# Interface variants of a minibinder against a bacterial sulfatase-modifying factor-like protein

The target is a bacterial sulfatase-modifying factor enzyme-like domain-containing protein.

Target sequence: MGSDRHYREERPQREVYVPEFTIDVHEVTNRQFAEFVRQTGYITTAEKIPLAVDNPGIPAQFLVAGSAVFVSPADGKAGHWTDWWQFVPGTSWKNPEGPGSDIAGRENHPVVHVSYLDAKAYAQWAGRSLPVEAQWERAAKALGDSLAANTWQGVFPLQNRSLDGFAGTAPVGCFAANDLGIHDMIGNVWEWVDDPYSEAGPAAQERVRTGSAAKAIKRVVKGGSYLCASNYCRRDRPQARQSQEENFGSAHIGFRTVSQLPVD

Starting binder sequence: MSEETREILRRGIELIREFDERGHPDSRSDFLLAFYAMTVVMGYLRRHNDPEAEALKRELLEILGIDPSLEDEYFR

Predicted starting complex, target first:
């Protein structure tokens, strides 16, 4: 014990120390998020009308609450990404496909259409936190049955064979756990981590510099989703990462939480 | 066509080009702008028969990589 502490202190430049932590064995579910909302009255980012100051040039009547929804192209047509990713007014975690949809029968599915800000609010209410990327990767790199992931089987976006039994999200824990007893670290939904995404594109920097409203910080998402296929999104690996603006969730982004353990 | 509408279309087109390799925007305001440009402005251009609207529609189809003969299949 004491010699291990001496080695860690003497070698901080060569090793990344990750303190002990607990992690949720599955993504936060609609049932769990519904209890948070019921107790607190929390309103998610998707349920708020975008501010005009953040969207110069768009007339106010077109600034509506909603979220990004994946829509399979009809009749096998492979159009532009704007044909399968749509902003749908009235979409939220409780109406995942827009008005008229609900989460009935999906209580044990991951909550989606949650921003990093929404996920952080839930974690704080639960007395927990969002994982940092290092904690997430450590939990995901535990070996398990690599055949157990909810991903896209077939040619994205034209064909989903649903060979794993699901065309969208799956109930949490339906696929085998890894060696640590943790489910769904790969596939199902992308998961927020508490890390800023360090690469801002030149266009994002130029918009900030030219007096546009400040863009929200981009955060890291991990693990891939049910939309990851061999020909689209090859980021269903523990080390892979994607950027997402912290105030913007979508149909395939959820989260799980951690709790820090005291260091001796 | 108003100057405001032209500016929004230009900005939306620029965002669509910028995000083509990523498959979608990762920013809510950029996504909303692209949504507005595609749904509101394209709908206007398709409903109007004047030569300016037709020319702008053709420009947008070219940027999106859509064969003009397939327009009705894409935007039913």
């Amino acid at each position: 014990m004491g010699s291990d502490r001496h080695y860690r202190e003497e070698r901080p430049q060569r090793e990344v120390y990750v303190p002990e932590f607990t992690i949720d064995v599955h993504e936060v579910t609609n049932r769990q998020f519904a209890e948070f909302v019921r107790q607190t009255g929390y309103i998610t980012t998707a349920e708020k009308i975008p501010l005009a100051v953040d969207n110069p040039g768009i007339p106010a009547q077109f600034l509506v609450a909603g979220s990004a929804v994946f829509v399979s192209p009809a009749d096998g047509k492979a159009g532009h990404w704007t044909d399968w990713w749509q902003f749908v007014p009235g979409t939220s975690w409780k109406n995942p496909e827009g008005p008229g949809s609900d989460i009935a029968g999906r209580e044990n599915h991951p909550v989606v259409h949650v921003s990093y800000l929404d996920a952080k609010a839930y974690a704080q209410w639960a007395g927990r936190s969002l994982p940092v990327e290092a904690q997430w990767e450590r939990a995901a790199k535990a070996l398990g049955d690599s055949l157990a992931a909810n991903t896209w089987q077939g040619v994205f976006p034209l064909q989903n064979r649903s060979l794993d039994g699901f065309a969208g999200t799956a109930p949490v824990g339906c696929f085998a756990a890894n060696d640590l007893g943790i489910h769904d670290m790969i596939g199902n939904v992308w998961e927020w981590v508490d890390d800023p995404y360090s690469e801002a594109g030149p266009a994002a920097q130029e918009r900030v510099r030219t007096g546009s409203a400040a863009k929200a910080i981009k955060r890291v998402v991990k693990g891939g989703s049910y939309l990851c296929a061999s020909n689209y999104c090859r980021r269903d690996r523990p080390q892979a990462r994607q950027s997402q603006e912290e105030n913007f969730g979508s149909a395939h982004i959820g989260f799980r939480t951690v709790s820090q353990l005291p260091v001796d | 066509m108003s100057e405001e509408t032209r500016e929004i279309l230009r900005r939306g087109i620029e965002l669509i080009r910028e995000f083509d390799e990523r498959g979608h925007p990762d920013s809510r305001s950029d996504f909303l702008l692209a949504f507005y440009a595609m749904t509101v402005v394209m709908g206007y251009l398709r409903r109007h028969n004047d030569p300016e609207a037709e020319a702008l529609k053709r420009e947008l189809l070219e940027i999106l990589g859509i064969d003009p003969s397939l327009e009705d299949e894409y935007f039913r």

All structures and effects described here come from computation, and none has been measured experimentally.

## Design 1: p.Ser27Tyr/p.Arg28Ile

The edits p.Ser27Tyr/p.Arg28Ile are predicted to weaken binding relative to the starting binder. Originally, binder loop residue Ser27 hydrogen-bonds to target Glu245, while binder Arg28, at the start of helix 2, bonds to the backbone of target Thr45 and Lys48. Neither replacement can be placed reliably, so loss of these polar contacts is only a possible cause. The starting binder remains the current lead.

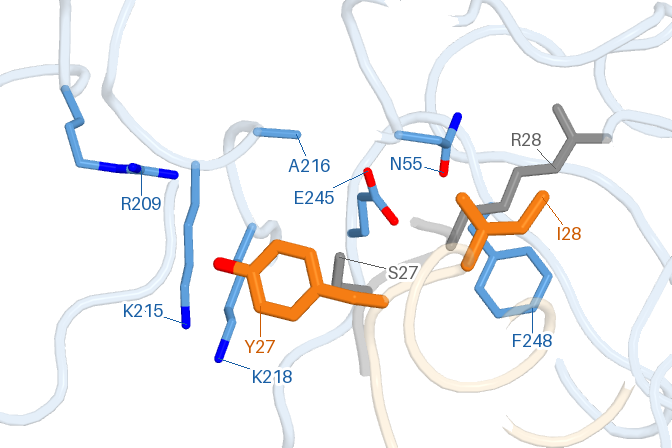
Edits p.Ser27Tyr/p.Arg28Ile with target Asn55, Lys218, Glu245 and Phe248; old side chains are gray, new ones orange and target residues blue. Only one of the repeated predictions is pictured each time, with dashes for its possible hydrogen bonds; only those that persist from model to model count as bonds in the text.

## Design 2: p.Phe31Trp

With p.Phe31Trp, the design is a far better predicted binder. Both rings reach from helix 2 to target Ala68, Trp81, Trp85, Gln86, Phe87 and Phe248, and the larger indole may fill this aromatic pocket more fully in this setting. The pose also shifts: binder Phe35 and Thr39 meet target Phe62, while binder Asp26 loses its hydrogen bonds. This design becomes the current lead.

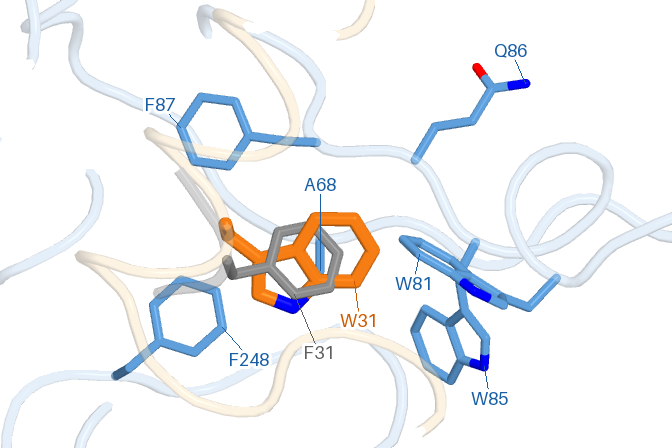
Edit p.Phe31Trp among target Trp81, Trp85, Phe87 and Phe248.

## Design 3: p.Asp26Tyr/p.Phe35Tyr/p.Thr39Met

The combination p.Asp26Tyr/p.Phe35Tyr/p.Thr39Met underperforms in silico and is dropped. Binder loop position 26 only grazes the target before and after. On binder helix 2, Tyr35 keeps the contacts with target Phe62, Phe87 and Pro89, and binder Met39 still touches target Phe62. These similar contacts do not explain the decline.

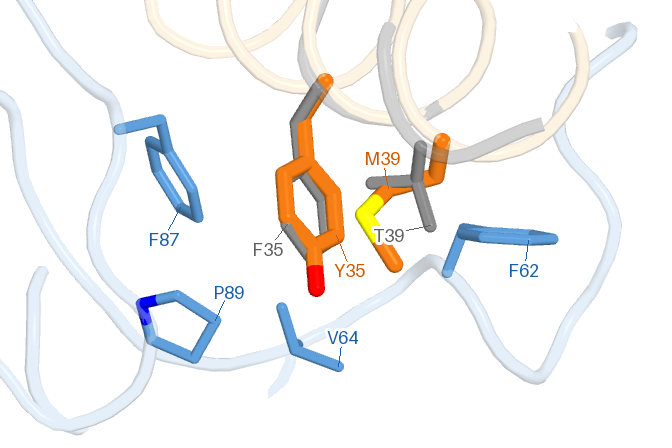
Edits p.Phe35Tyr/p.Thr39Met with target Phe62, Val64, Phe87 and Pro89.

## Design 4: p.Ile8Glu/p.Met38Lys

Introducing p.Ile8Glu/p.Met38Lys is expected to help. Binder Met38 on helix 2 has no stable partner, whereas lysine hydrogen-bonds to target Thr82 and forms a salt bridge with target Asp83. Binder position 8 on helix 1 makes no lasting contact in either form, so the lysine is the likelier contributor, although it is not tested alone. Both edits join the current lead.

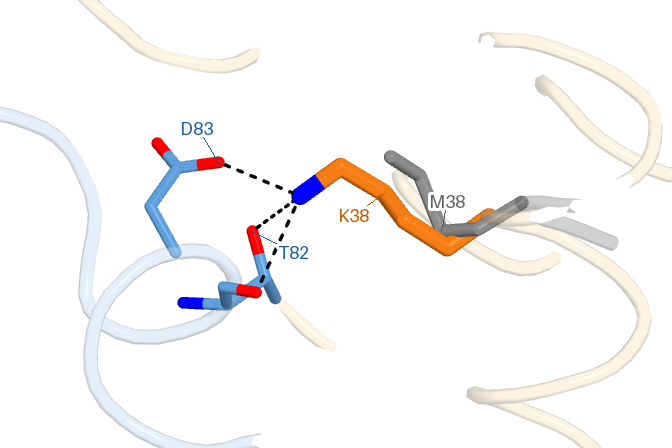
Edit p.Met38Lys beside target Thr82 and Asp83.

## Design 5: p.His24Trp

The edit p.His24Trp is predicted to be harmless, with no clear benefit. Binder loop residue His24 touches and hydrogen-bonds to target Trp85. Tryptophan keeps the contact, loses the bond and reaches target Tyr232, so added packing may offset the polar loss. The current lead keeps histidine.

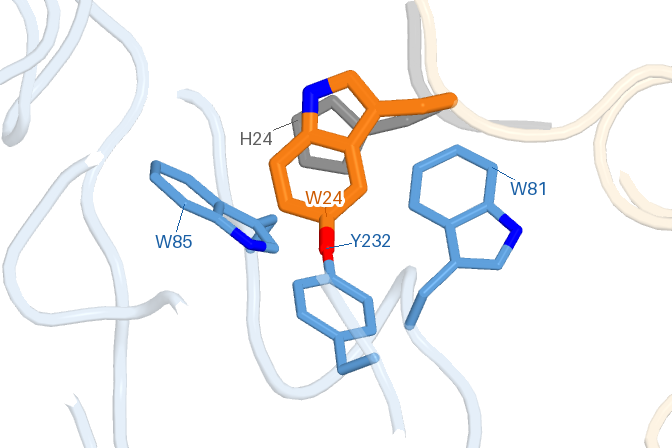
Edit p.His24Trp with target Trp81, Trp85 and Tyr232.

## Design 6: p.Asp20Asn/p.Asp26Met/p.Phe35Asp

Together, p.Asp20Asn/p.Asp26Met/p.Phe35Asp give a far poorer predicted binder. In the current lead, Asp26 forms a salt bridge with target Lys218, a hydrogen bond with target Ser243 and a backbone bond with target Glu245. Methionine trades these for contact with target Trp81. Binder Asp35 scarcely reaches target Phe62 and Phe87, placing a charge beside a nonpolar patch, while binder Asn20 preserves the bond to target His80. Either disrupted site could account for the decline, and no edit is kept.

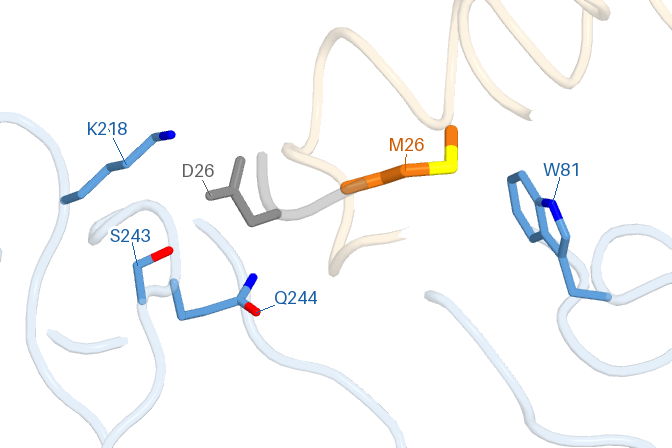
Edit p.Asp26Met with target Trp81, Lys218, Ser243 and Gln244.

## Design 7: p.Phe19Tyr/p.Asp26Leu/p.Tyr36Phe

The set p.Phe19Tyr/p.Asp26Leu/p.Tyr36Phe is predicted to weaken binding greatly. The aromatic swaps preserve their contacts, binder position 19 with target Trp81 and binder position 36 with target Pro59 and Phe62. Binder Leu26, however, loses the aspartate's polar network and merely brushes target Gln244 and Phe248, making it the likeliest cause. The current lead stands.

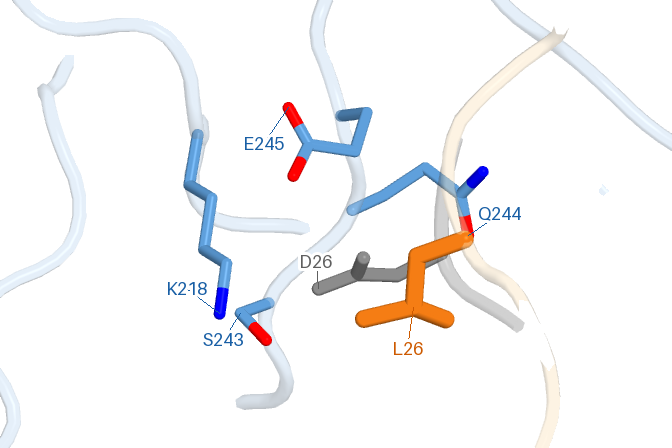
Edit p.Asp26Leu with target Lys218, Ser243, Gln244 and Glu245.

## Design 8: p.Phe35Tyr/p.Glu73Arg

The pair p.Phe35Tyr/p.Glu73Arg is expected to hurt and is not retained. Binder Tyr35 keeps the phenylalanine's partners. On binder helix 4, Arg73 replaces a salt bridge to target Lys77 with bridges to target Asp75 and Asp83. Meanwhile, binder Lys38 loses its own bridge to target Asp83 and a bond to target Thr82, suggesting that the positive side chains compete.

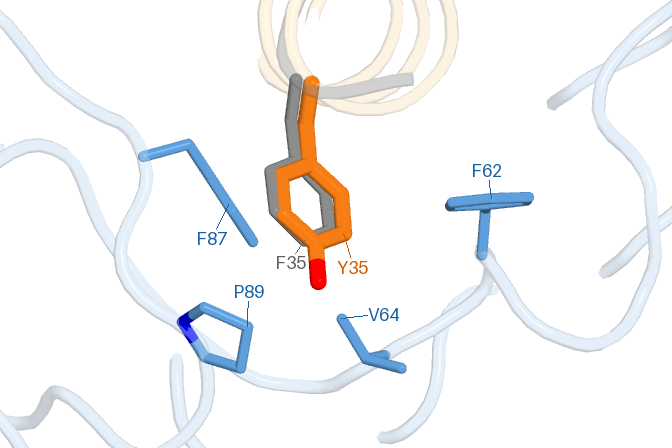
Edit p.Phe35Tyr with target Phe62, Val64, Phe87 and Pro89.

## Design 9: p.Phe35Tyr

Alone, p.Phe35Tyr leaves predicted binding about the same. Either ring rests against target Phe62, Phe87 and Pro89, and the hydroxyl gains no partner. The declines in designs 3 and 8 therefore probably involve the accompanying edits. The current lead keeps phenylalanine.

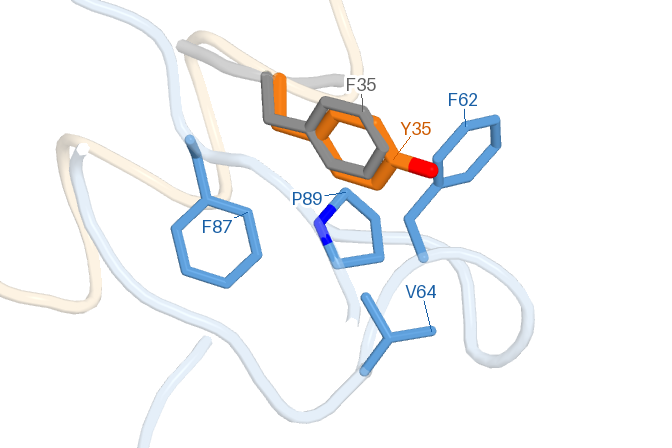
Edit p.Phe35Tyr beside target Phe62, Val64, Phe87 and Pro89.

## Design 10: p.Trp31Met/p.Tyr74Asn

A design carrying p.Trp31Met/p.Tyr74Asn underperforms in silico by a wide margin. Binder Met31 stays in the aromatic pocket but loses target Ala68 and Trp81, perhaps because a flexible chain fills it less well than a ring. On binder helix 4, Tyr74 touches and hydrogen-bonds to target Asp83, whereas the shorter asparagine has no stable contact. The effects cannot be separated, and both edits are dropped.

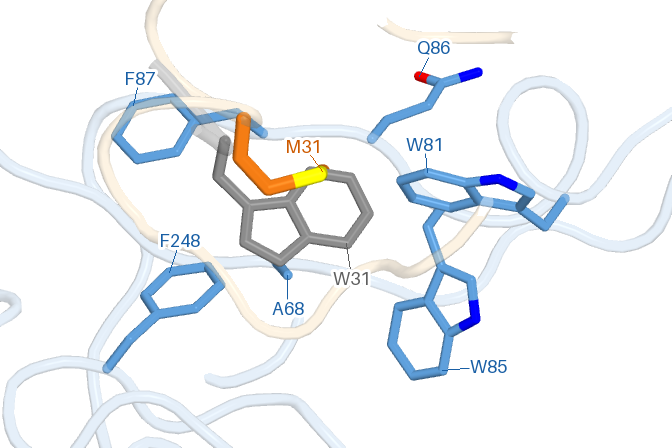
Edit p.Trp31Met among target Ala68, Trp81, Trp85, Phe87 and Phe248.

## Design 11: p.His24Glu/p.Arg28Gln

Little change in binding is predicted for p.His24Glu/p.Arg28Gln. Binder Glu24 hydrogen-bonds to target Tyr232 instead of Trp85. Binder Gln28 gives up the arginine's bonds to target Thr45 and Lys48, but keeps target Pro50, touches target Phe248 and bonds through its backbone to target Glu245. Gains and losses may balance, and the current lead is unchanged.

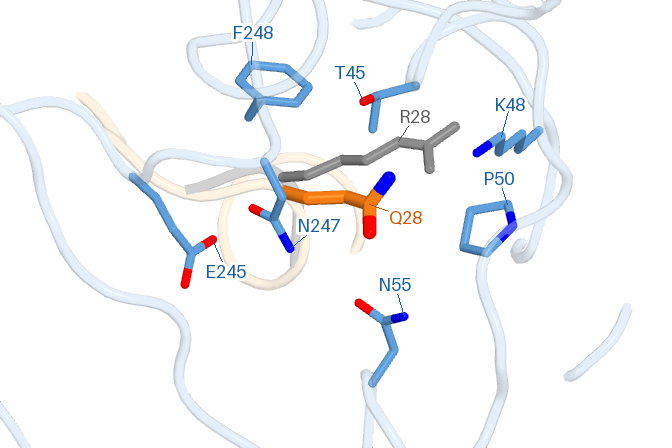
Edit p.Arg28Gln with target Thr45, Lys48, Pro50, Glu245 and Phe248.

## Design 12: p.Leu32Arg/p.Lys38Arg

The edits p.Leu32Arg/p.Lys38Arg are predicted to be very harmful. Binder Arg32 retains the leucine's contacts with target Pro50 and Phe87 and bonds to the backbone of target Val64, but a charge in this nonpolar site probably costs more than that bond returns. Nearby, binder Arg28 loses its contact with target Pro50 and its bond to target Lys48. Binder Arg38 still engages target Thr82 and Asp83, so it seems less responsible. Neither edit is kept.

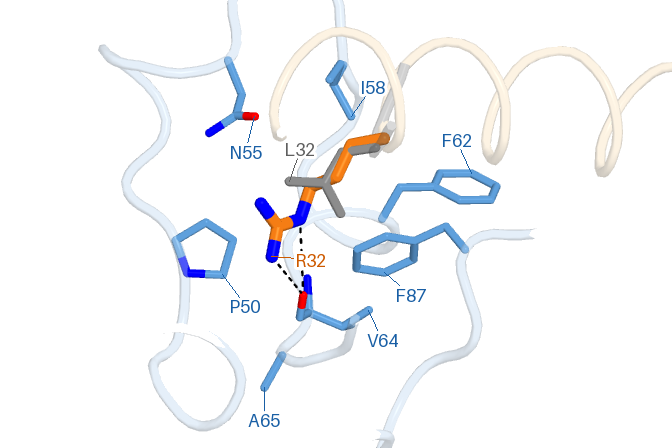
Edit p.Leu32Arg with target Pro50, Ile58, Val64 and Phe87.

## Design 13: p.Asp20Ala/p.Pro25Leu/p.Trp31Phe

With p.Asp20Ala/p.Pro25Leu/p.Trp31Phe, the design outperforms the current lead in silico and replaces it. Binder Ala20 on helix 1 loses the hydrogen bond to target His80, and binder Leu25 lies against target Trp81 as the loop proline does. Binder Phe31 keeps the tryptophan's partners except target Trp81. These contacts do not explain the gain. Since design 2 favors tryptophan, the other edits may outweigh its removal or change which ring fits best.

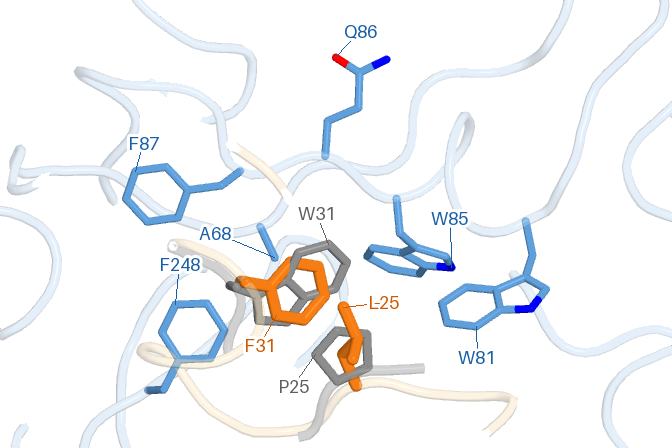
Edits p.Pro25Leu/p.Trp31Phe with target Trp81, Trp85, Phe87 and Phe248.

## Design 14: p.Ala20Ser/p.Asp26Leu/p.Ser27Asp

Applying p.Ala20Ser/p.Asp26Leu/p.Ser27Asp yields a poorer predicted binder. Binder Ser20 restores a hydrogen bond to target His80, but binder Leu26 exchanges the aspartate's polar network for contact with target Arg207. Binder Asp27 also puts a negative charge beside target Glu245, where the serine is neutral. Lost bonds and repulsion could both contribute, and the current lead stands.

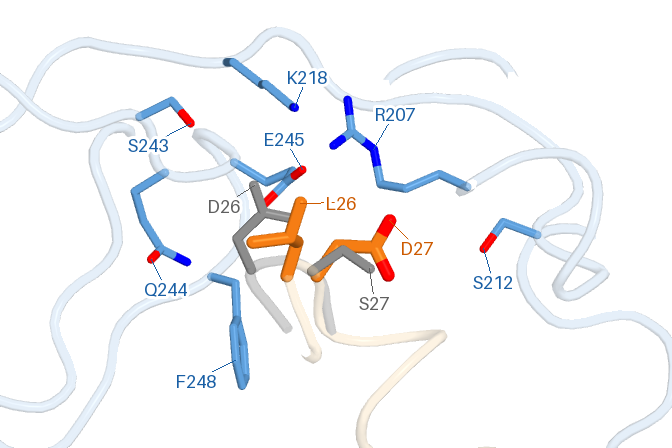
Edits p.Asp26Leu/p.Ser27Asp with target Arg207, Lys218, Ser243 and Glu245.

## Design 15: p.Leu33Phe/p.Lys38His/p.Tyr74Thr

The combination p.Leu33Phe/p.Lys38His/p.Tyr74Thr is expected to hurt substantially. Binder Phe33 keeps the leucine's contact with target Ile58 and adds target Gly57. Binder His38 and Thr74, however, have no stable partners, whereas lysine engages target Thr82 and Asp83, and tyrosine target Ala78 and Asp83. The shorter side chains probably fail to reach this patch. None of the edits is carried forward.

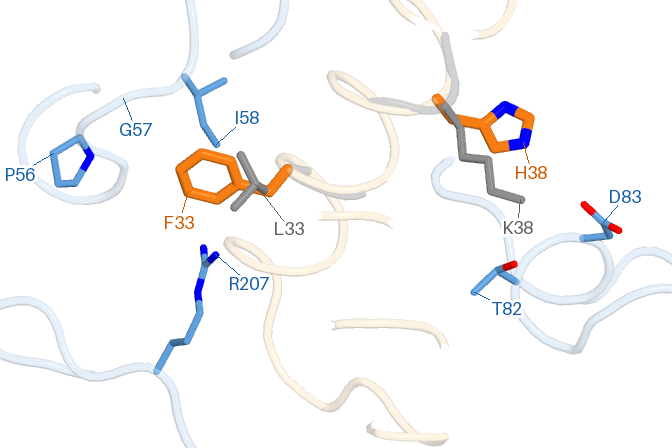
Edits p.Leu33Phe/p.Lys38His with target Gly57, Ile58, Thr82 and Asp83.

## Final design and target preferences

Design 13 ranks best overall and is a far better predicted binder than the start, with a confidently modelled interface. Its net edits are p.Ile8Glu/p.Asp20Ala/p.Pro25Leu/p.Met38Lys, as binder position 31 has returned to phenylalanine.

Final binder sequence: MSEETREELRRGIELIREFAERGHLDSRSDFLLAFYAKTVVMGYLRRHNDPEAEALKRELLEILGIDPSLEDEYFR

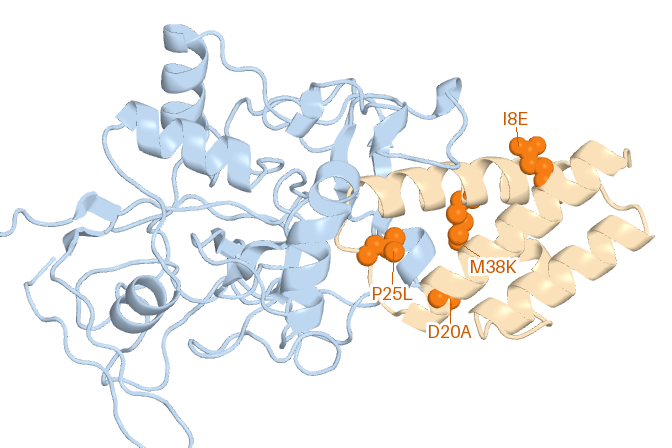
The final complex, with the target pale blue, the binder pale orange and side chains that differ from the start as orange spheres.

The predictions favor a nonpolar face on binder helix 2. Binder position 31 suits an aromatic ring against target Trp85, Phe87 and Phe248: tryptophan wins the isolated comparison, although the best design has phenylalanine. Binder position 32 suits leucine beside target Pro50, and binder position 35 accepts phenylalanine or tyrosine against target Phe62, Phe87 and Pro89.

Around this core, they favor specific polar partners: binder Asp26 for target Lys218 and Ser243, binder Lys38 for target Thr82 and Asp83, and binder Tyr74 for target Asp83. Binder positions 24 and 28 appear more tolerant when new contacts replace old ones.

The features to avoid are inferred from combined edits and are therefore less certain. On the binder, they are hydrophobic replacements at 26, a negative charge at 27, a flexible chain at 31, charges at 32 or 35, shorter side chains at 38 and 74, and an arginine at 73 that may compete for target Asp83.